The target is a ClbS/DfsB family four-helix bundle protein from Lacticaseibacillus: MILATFERHDKLDQILSDMSDEELNGTFPFKGRDRNVRDVLVQLAAWQKMYLDWSKANLAGTAKRFMPKPYSWKNSGKLSRKIWQANQKTTLTEAKKAFESLYSDLMDQFEQANNEEMFLRGFYPWTGSLSLGEFATMVASTHYAWAIKVLTQYLKTTRAEKPLAKTK

The starting design is a 77-residue minibinder: MTREELVRELRILAAILEALLERKRRNGGSSDPDDIEDLANFIEKIREILAAGNASKMHLRFYIHQAREDIREILAQ

Here is the predicted structure of the unmutated complex.
Amino acid sequence: MILATFERHDKLDQILSDMSDEELNGTFPFKGRDRNVRDVLVQLAAWQKMYLDWSKANLAGTAKRFMPKPYSWKNSGKLSRKIWQANQKTTLTEAKKAFESLYSDLMDQFEQANNEEMFLRGFYPWTGSLSLGEFATMVASTHYAWAIKVLTQYLKTTRAEKPLAKTK
Amino acid sequence: MTREELVRELRILAAILEALLERKRRNGGSSDPDDIEDLANFIEKIREILAAGNASKMHLRFYIHQAREDIREILAQ
């Protein structure tokens, strides 16, 4: 659970650090909501922040809904679209900084919580049928897996279009 | 819970969501078309996950949580 989140973050960091400046700032050659690397990082940061804000509020005794009004799970994709629309002026540097800061905060939460708090289902009533660690994993690590898939496809496609023996 | 029990629970919740969708359609003069479409798409996503038959227990628990929260919200309207 936690190991999968760490491994996926490490893989994402490796993928991003291996990109050229042209690749980091390029537009994806396929259709979809997310058009570039910045758009992907914005989604990762936003959903991770939602998890942290929700879990911190409930841990402090303030009942808080995970999905912000007027959204619910049936239209979570519409929330992701609104996040995308709201961040069209966010720079790549800002998005990467936000994502890494929120990842650090997530790892701190994992380190500070004991095993019952993180892994025992039913320890917190507000996590429903999941443990807190399972909830964190479904929100964060699943989005990391999605990002790895999107960015890998982007680089595979973009690098296949560049001819060998062309200039530097 | 076993994987089979989680699948059965998610299937029950999908049936409840379908009944709620039908209720919204029958009350339809006042129902938001976007809300009806969102609910229909959500049910379809759940049915696809059930049909694929390869979701992990953790993924099944997350979809059960999502379905329960949305059912609770619809019933509170």
């Amino acid at each position: 659970m936690i190991l999968a989140t760490f491994e996926r973050h490490d893989k994402l960091d490796q993928i991003l650090s291996d990109m050229s400046d042209e690749e980091l700032n390029g537009t994806f050659p396929f259709k979809g909501r997310d058009r570039n690397v910045r758009d992907v990082l914005v989604q990762l940061a936003a959903w991770q922040k939602m998890y942290l804000d929700w879990s911190k509020a409930n841990l402090a005794g303030t009942a808080k809904r995970f999905m912000p009004k007027p959204y619910s799970w049936k239209n979570s994709g519409k929330l992701s679209r609104k996040i995308w629309q709201a961040n069209q002026k966010t720079t790549l540097t800002e998005a990467k900084k936000a994502f890494e800061s929120l990842y650090s905060d997530l790892m701190d939460q994992f380190e500070q919580a004991n095993n019952e708090e993180m892994f025992l289902r039913g320890f917190y009533p507000w996590t429903g049928s999941l443990s807190l660690g399972e909830f964190a994993t479904m929100v964060a690590s699943t989005h990391y897996a999605w990002a790895i898939k999107v960015l890998t496809q982007y680089l595979k496609t973009t690098r296949a279009e560049k001819p060998l023996a062309k200039t530097k | 819970m076993t994987r089979e029990e989680l699948v059965r629970e998610l299937r029950i919740l999908a049936a409840i969501l379908e009944a709620l969708l039908e209720r919204k359609r029958r009350n339809g003069g006042s129902s938001d078309p976007d809300d009806i479409e969102d609910l229909a798409n959500f049910i379809e996503k759940i049915r696809e996950i059930l049909a694929a038959g390869n979701a992990s227990k953790m993924h099944l628990r997350f979809y059960i949580h999502q379905a329960r929260e949305d059912i609770r919200e619809i019933l509170a309207q």

Nothing here has been measured: all structures and effects on binding are a model's predictions.

The site combines a hydrophobic patch, formed by target W73, L130, F135 and M138, with the positively charged R65, K74, K78 and R121. The binder's third helix covers the patch with M58, F62 and H65, and pairs E73 with target R65. Its second helix lays F42 against target W73 and K74, while binder D35 and D38 form salt bridges with target K74 and K78, respectively. Each variant is made from the running best, initially the starting design, and compared with it.

Introducing D38Y/Q66Y into the binder sharply lowers its predicted affinity. Binder D38 had paired with target K78, and Q66 had rested on target W73. The model finds no reliable placement for the variant, so lost charge and added bulk are only plausible causes.

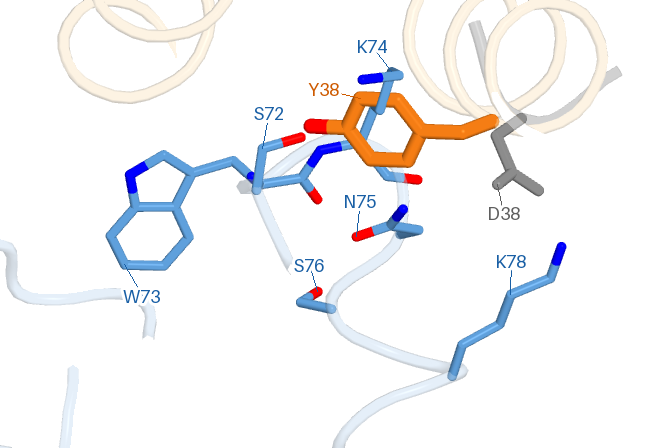
D38Y, overlaid on the earlier pose near target K74, N75 and K78, with the old side chain gray, the new one orange and target residues blue. Throughout, dashed lines are the polar contacts of just the one model drawn; the discussion ignores those that don't recur across predictions.

As a result of H59V/R61K, predicted affinity decreases. Valine keeps the histidine's contact with target M138. Lysine keeps the arginine's charge but loses its hydrogen bonds with target S129 and its packing against R121, and binder F62 and H65 lose touch with target L130. Charge alone seems not to reproduce what arginine does here.

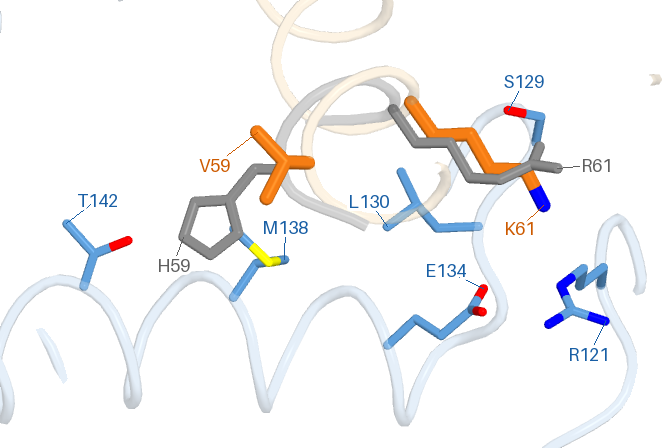
H59V and R61K beside target R121, S129, L130 and M138.

The modeled complex suggests that D38W/F62Q, versus the running best, greatly loosens binding. Binder F62 had nestled among target W73, L130, F135 and M138, a setting ill suited to a polar glutamine. The acid facing target K78 also goes, and no dependable pose emerges, so neither replacement can be singled out.

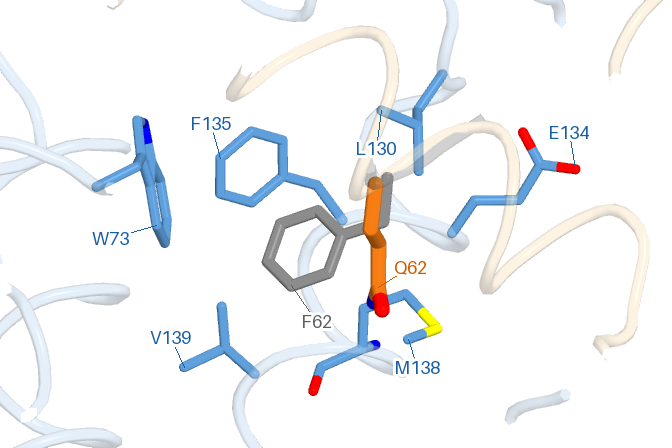
F62Q, overlaid on the earlier pose among target W73, L130, F135 and M138.

Introducing H59E/D70V raises the binder's predicted affinity. E59 still touches target M138. V70 gives up the aspartate's hydrogen bonds to the backbone of target W73 and K74, and lies against both residues. Binder D38 gains a hydrogen bond to target N75, and binder E73 gains one to target S72 plus a salt bridge to K74. These gains may outweigh the losses, which include binder L39's contact with target K74 and binder E69's hydrogen bond to target W73. Both replacements are carried forward.

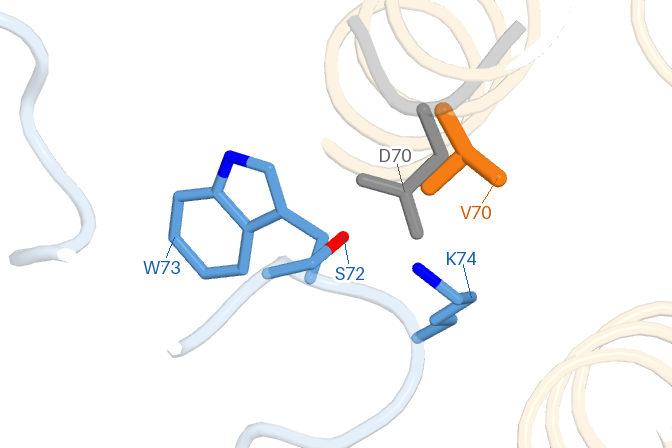
D70V beside target S72, W73 and K74.

With D35A/R61N/E73D, computed affinity falls steeply. Alanine removes the acid that paired with target K74, and the other replacements shorten side chains that reached target L130 and R65. The variant cannot be placed with any certainty, leaving its contacts unknown.

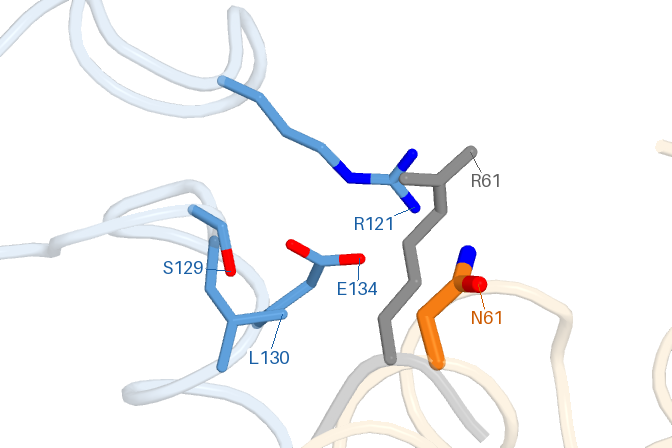
R61N near target R121, S129 and L130.

Modeling suggests that M58Y/E69L loosens binding considerably. Binder M58 had lain against target E134, T137 and M138; tyrosine keeps E134 and touches M1 but leaves the other two. L69 only grazes target W73, and binder R61 loses its hydrogen bonds with target S129. A rigid ring may fit position 58 poorly, though either replacement could be responsible.

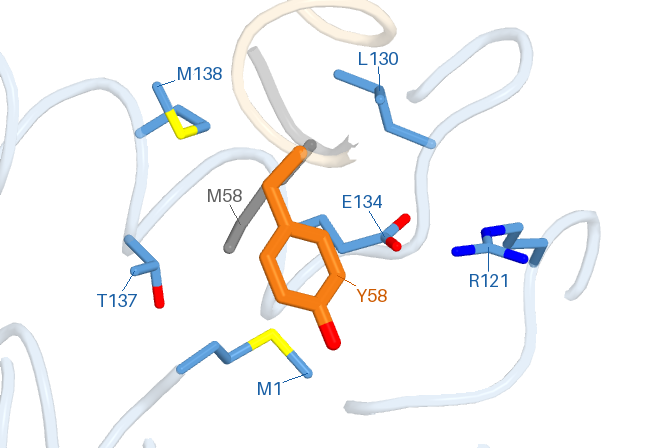
M58Y near target M1, E134, T137 and M138.

Introducing D34P/Q66N/E69L greatly lowers predicted affinity. Binder Q66 and E69 had both leaned on target W73, whereas D34 hardly reached target K78. No convincing pose results. Proline may disturb the second helix, or the altered third helix may cover the tryptophan less well.

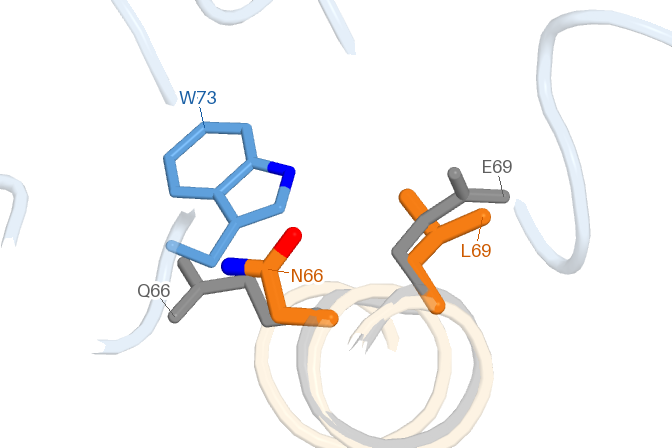
Q66N and E69L, overlaid on the earlier pose beside target W73.

As a result of I36R/I49A/M58L, predicted affinity increases. Leucine preserves the methionine's contacts with target E134, T137 and M138, while binder positions 36 and 49 have no lasting target contact before or after. Binder R61 loses a hydrogen bond to target S129, and binder E73 its salt bridge to target K74, so the contacts do not explain the gain. All three replacements join the running best.

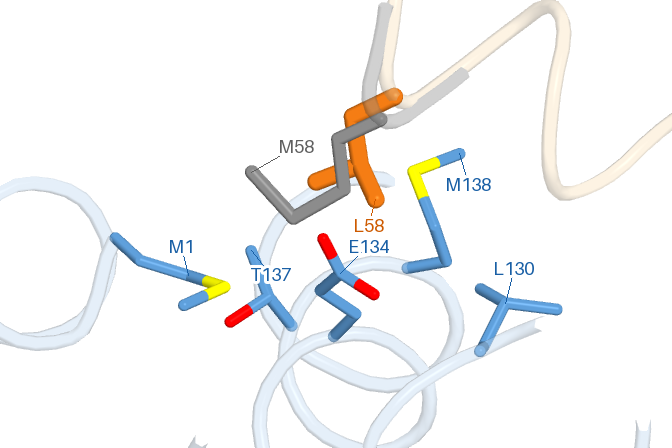
M58L beside target E134, T137 and M138.

The modeled complex suggests that F42L/E59I/E73D makes binding much looser. L42 still meets target K74 but lacks the phenylalanine's contact with W73, and I59 scarcely reaches target M138. D73 keeps the salt bridge to target R65 without the hydrogen bond to S72. Binder D38 also loses its bond to target N75, and F62 its contact with target F135, suggesting a poorer fit across both helices.

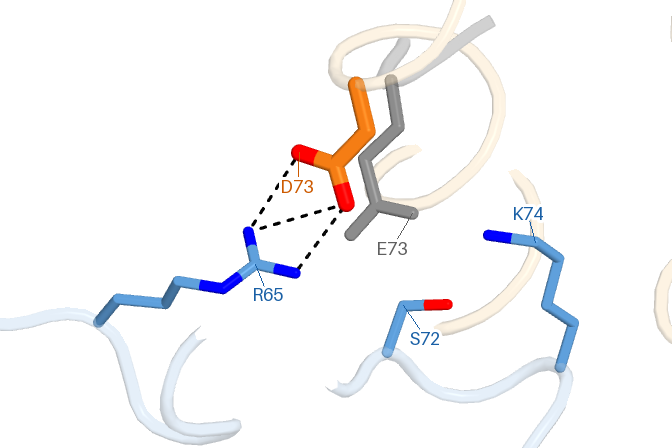
E73D near target R65, S72 and K74.

Introducing D35P/I64L sharply lowers expected affinity. Proline removes the salt bridge to target K74 and may strain the helix. Position 64 goes from brushing target S129 to no stable contact, so the proline is the likelier cause. A new hydrogen bond from binder R68 to target S129 apparently cannot compensate.

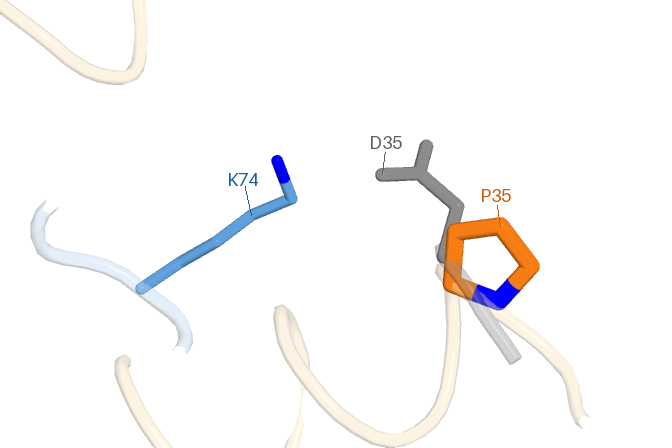
D35P beside target K74.

As a result of L39N/V70F, modeled affinity drops steeply. N39 makes a hydrogen bond to target K74, which leucine had only skimmed. However, F70 lacks the valine's contact with target W73, and binder E73 loses its bond to target S72. The ring may be too bulky for this spot.

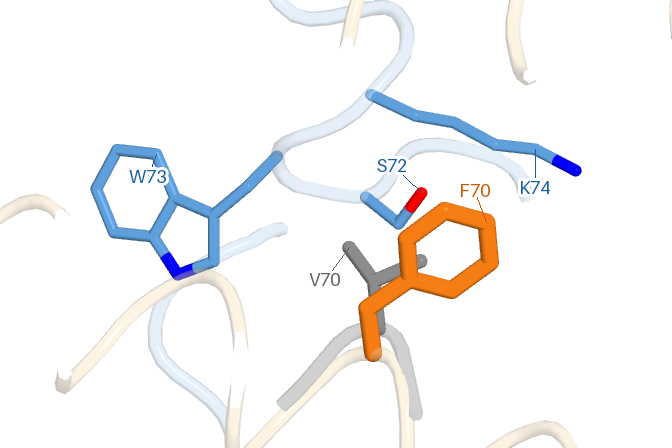
V70F beside target S72, W73 and K74.

The model suggests that R61W/V70E leaves binding about the same. Tryptophan removes the positive charge beside target R121 and trades contact with L130 for S129. E70 adds hydrogen bonds to target S72 and the backbone of W73 and K74, plus a salt bridge to K74. Binder H65 gains contacts with target W73 and S129, but binder F62 loses target F135 and binder E73 its bond to target S72. Gains and losses may cancel, and the running best stays.

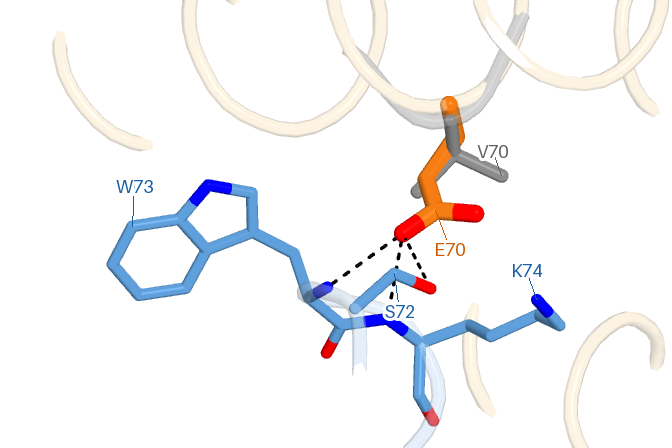
V70E beside target S72, W73 and K74.

Introducing I12D/H65Y raises predicted affinity. Binder H65 had been touching target L130 and F135; tyrosine keeps both and also reaches W73 and T127. Position 12, in the binder's first helix, makes no persistent target contact. Fuller coverage of the patch by the larger ring is therefore the likely explanation, although it is not tested alone. Both replacements are kept.

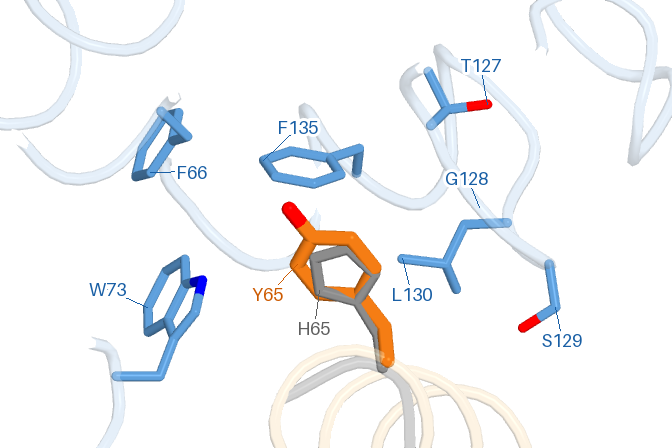
H65Y among target W73, T127, L130 and F135.

With D38L/E59P, computed affinity decreases. Leucine still touches target N75 and K78 but cannot supply the aspartate's hydrogen bond or salt bridge, and contact with K74 goes. Proline stays against target M138, yet may unsettle the binder's third helix.

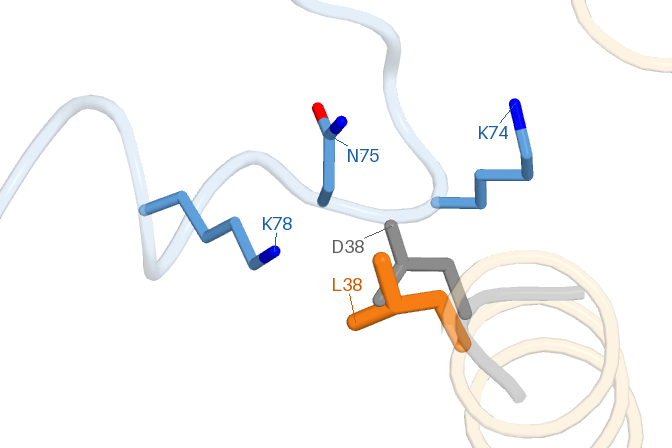
D38L near target K74, N75 and K78.

The modeled complex suggests that R61E/Q66G loosens binding. E61 turns a like-charge encounter with target R121 into a salt bridge, but forfeits the arginine's packing against R121 and L130. Glycine nearly abandons target W73 and generally destabilizes helices. Neither the salt bridge nor a new contact between binder Y65 and target G128 seems enough to offset this.

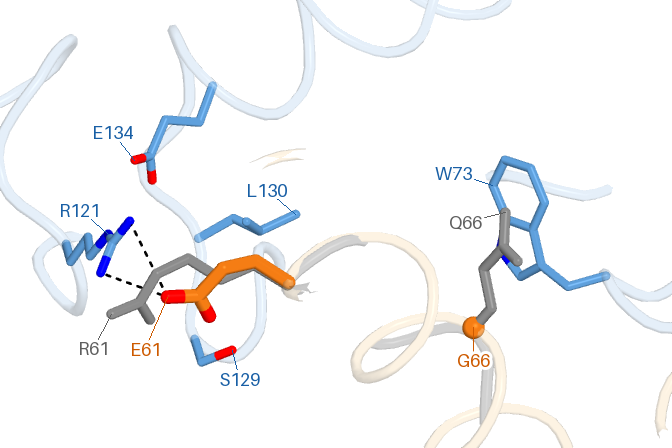
R61E and Q66G near target W73, R121 and L130.

Introducing K57D/E73D keeps predicted affinity roughly level. Binder position 57 has no consistent target contact either way. D73 again retains the salt bridge to target R65 and loses the bond to S72. That bond appears dispensable, which suggests that the earlier large losses involving E73D owed more to its companion replacements. Neither change is adopted.

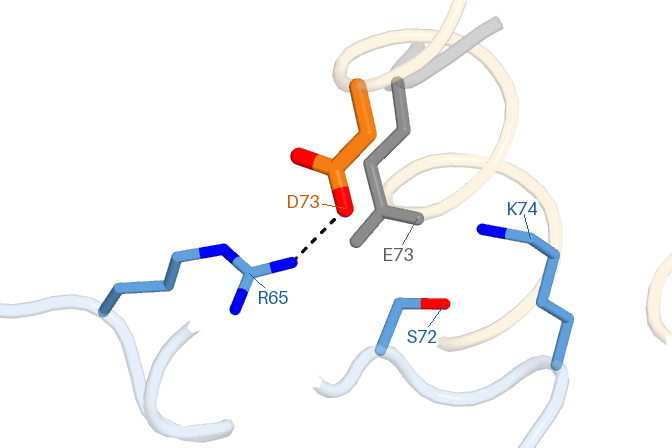
E73D near target R65, S72 and K74.

With D32S/L58M/V70E, expected affinity holds. Binder loop position 32 remains without steady target contact, and methionine adds target M1 to the leucine's contacts. Binder R61 regains a hydrogen bond to target S129. E70 rebuilds its polar network with target S72, W73 and K74, while binder E73 again loses its bond to S72. Extra contacts need not mean tighter predicted binding, and the running best is unchanged.

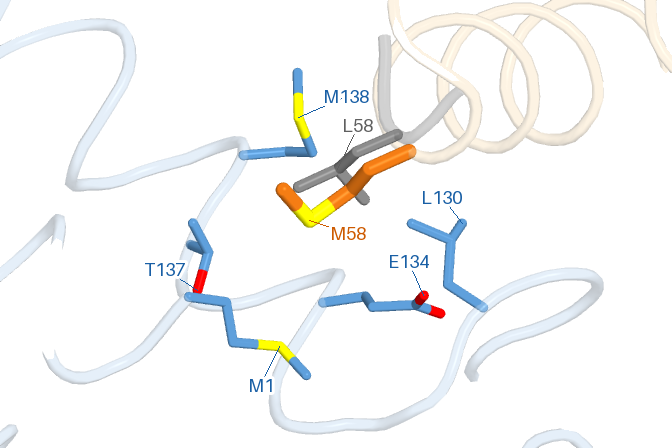
L58M near target M1, E134, T137 and M138.

Modeling suggests that R61V/Y65R greatly loosens binding. The binder's new arginine bonds to the backbone of target T127 and touches F135, but lacks the tyrosine's contacts with W73 and L130. V61 retains only target L130. Binder D38 loses its bond to target N75, and L58 its contact with target T137. Uncovering the hydrophobic patch probably contributes.

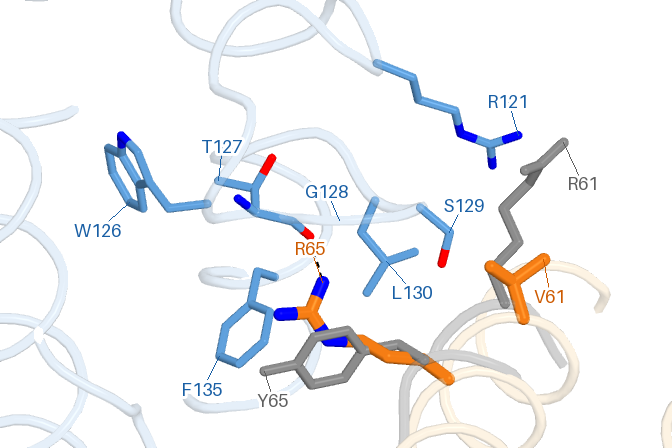
R61V and Y65R near target R121, T127, L130 and F135.

The best design overall carries I12D/I36R/I49A/M58L/H59E/H65Y/D70V and is predicted to bind far better than the start: MTREELVRELRDLAAILEALLERKRRNGGSSDPDDREDLANFIEKIREALAAGNASKLELRFYIYQAREVIREILAQ

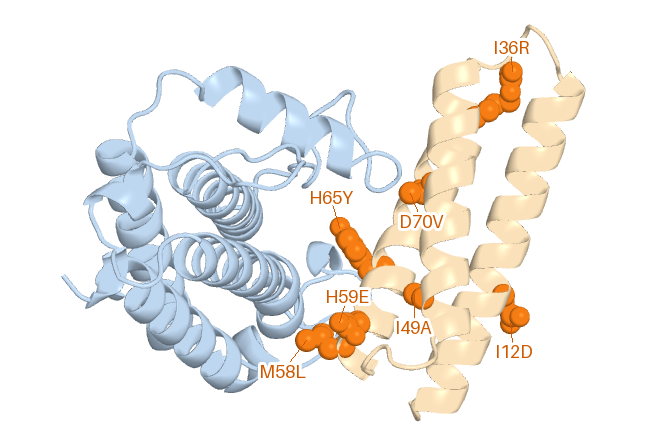
The final complex, with the target pale blue, the binder pale orange and side chains that differ from the start as orange spheres.

Because the replacements come in groups, preferences at single positions remain inferences. The predictions favor aromatic side chains at binder F42, F62 and Y65, which together cover target W73, L130, F135 and M138. Beside them, they favor leucine or methionine at binder position 58, glutamate at 59, and keeping Q66 and E69 against target W73. Binder position 61 seems to need a large side chain with room to pack, such as arginine or perhaps tryptophan, more than a complementary charge. Position 70 accepts valine or glutamate.

Around the patch, the predictions favor acids: binder D35 facing target K74, binder D38 facing target N75 and K78, and glutamate or aspartate at binder position 73 facing target R65. They argue against removing the acids at 35 and 38, replacing the central aromatics with smaller or more polar residues, placing rings at 38, 58, 66 or 70, and putting proline or glycine into the interface helices.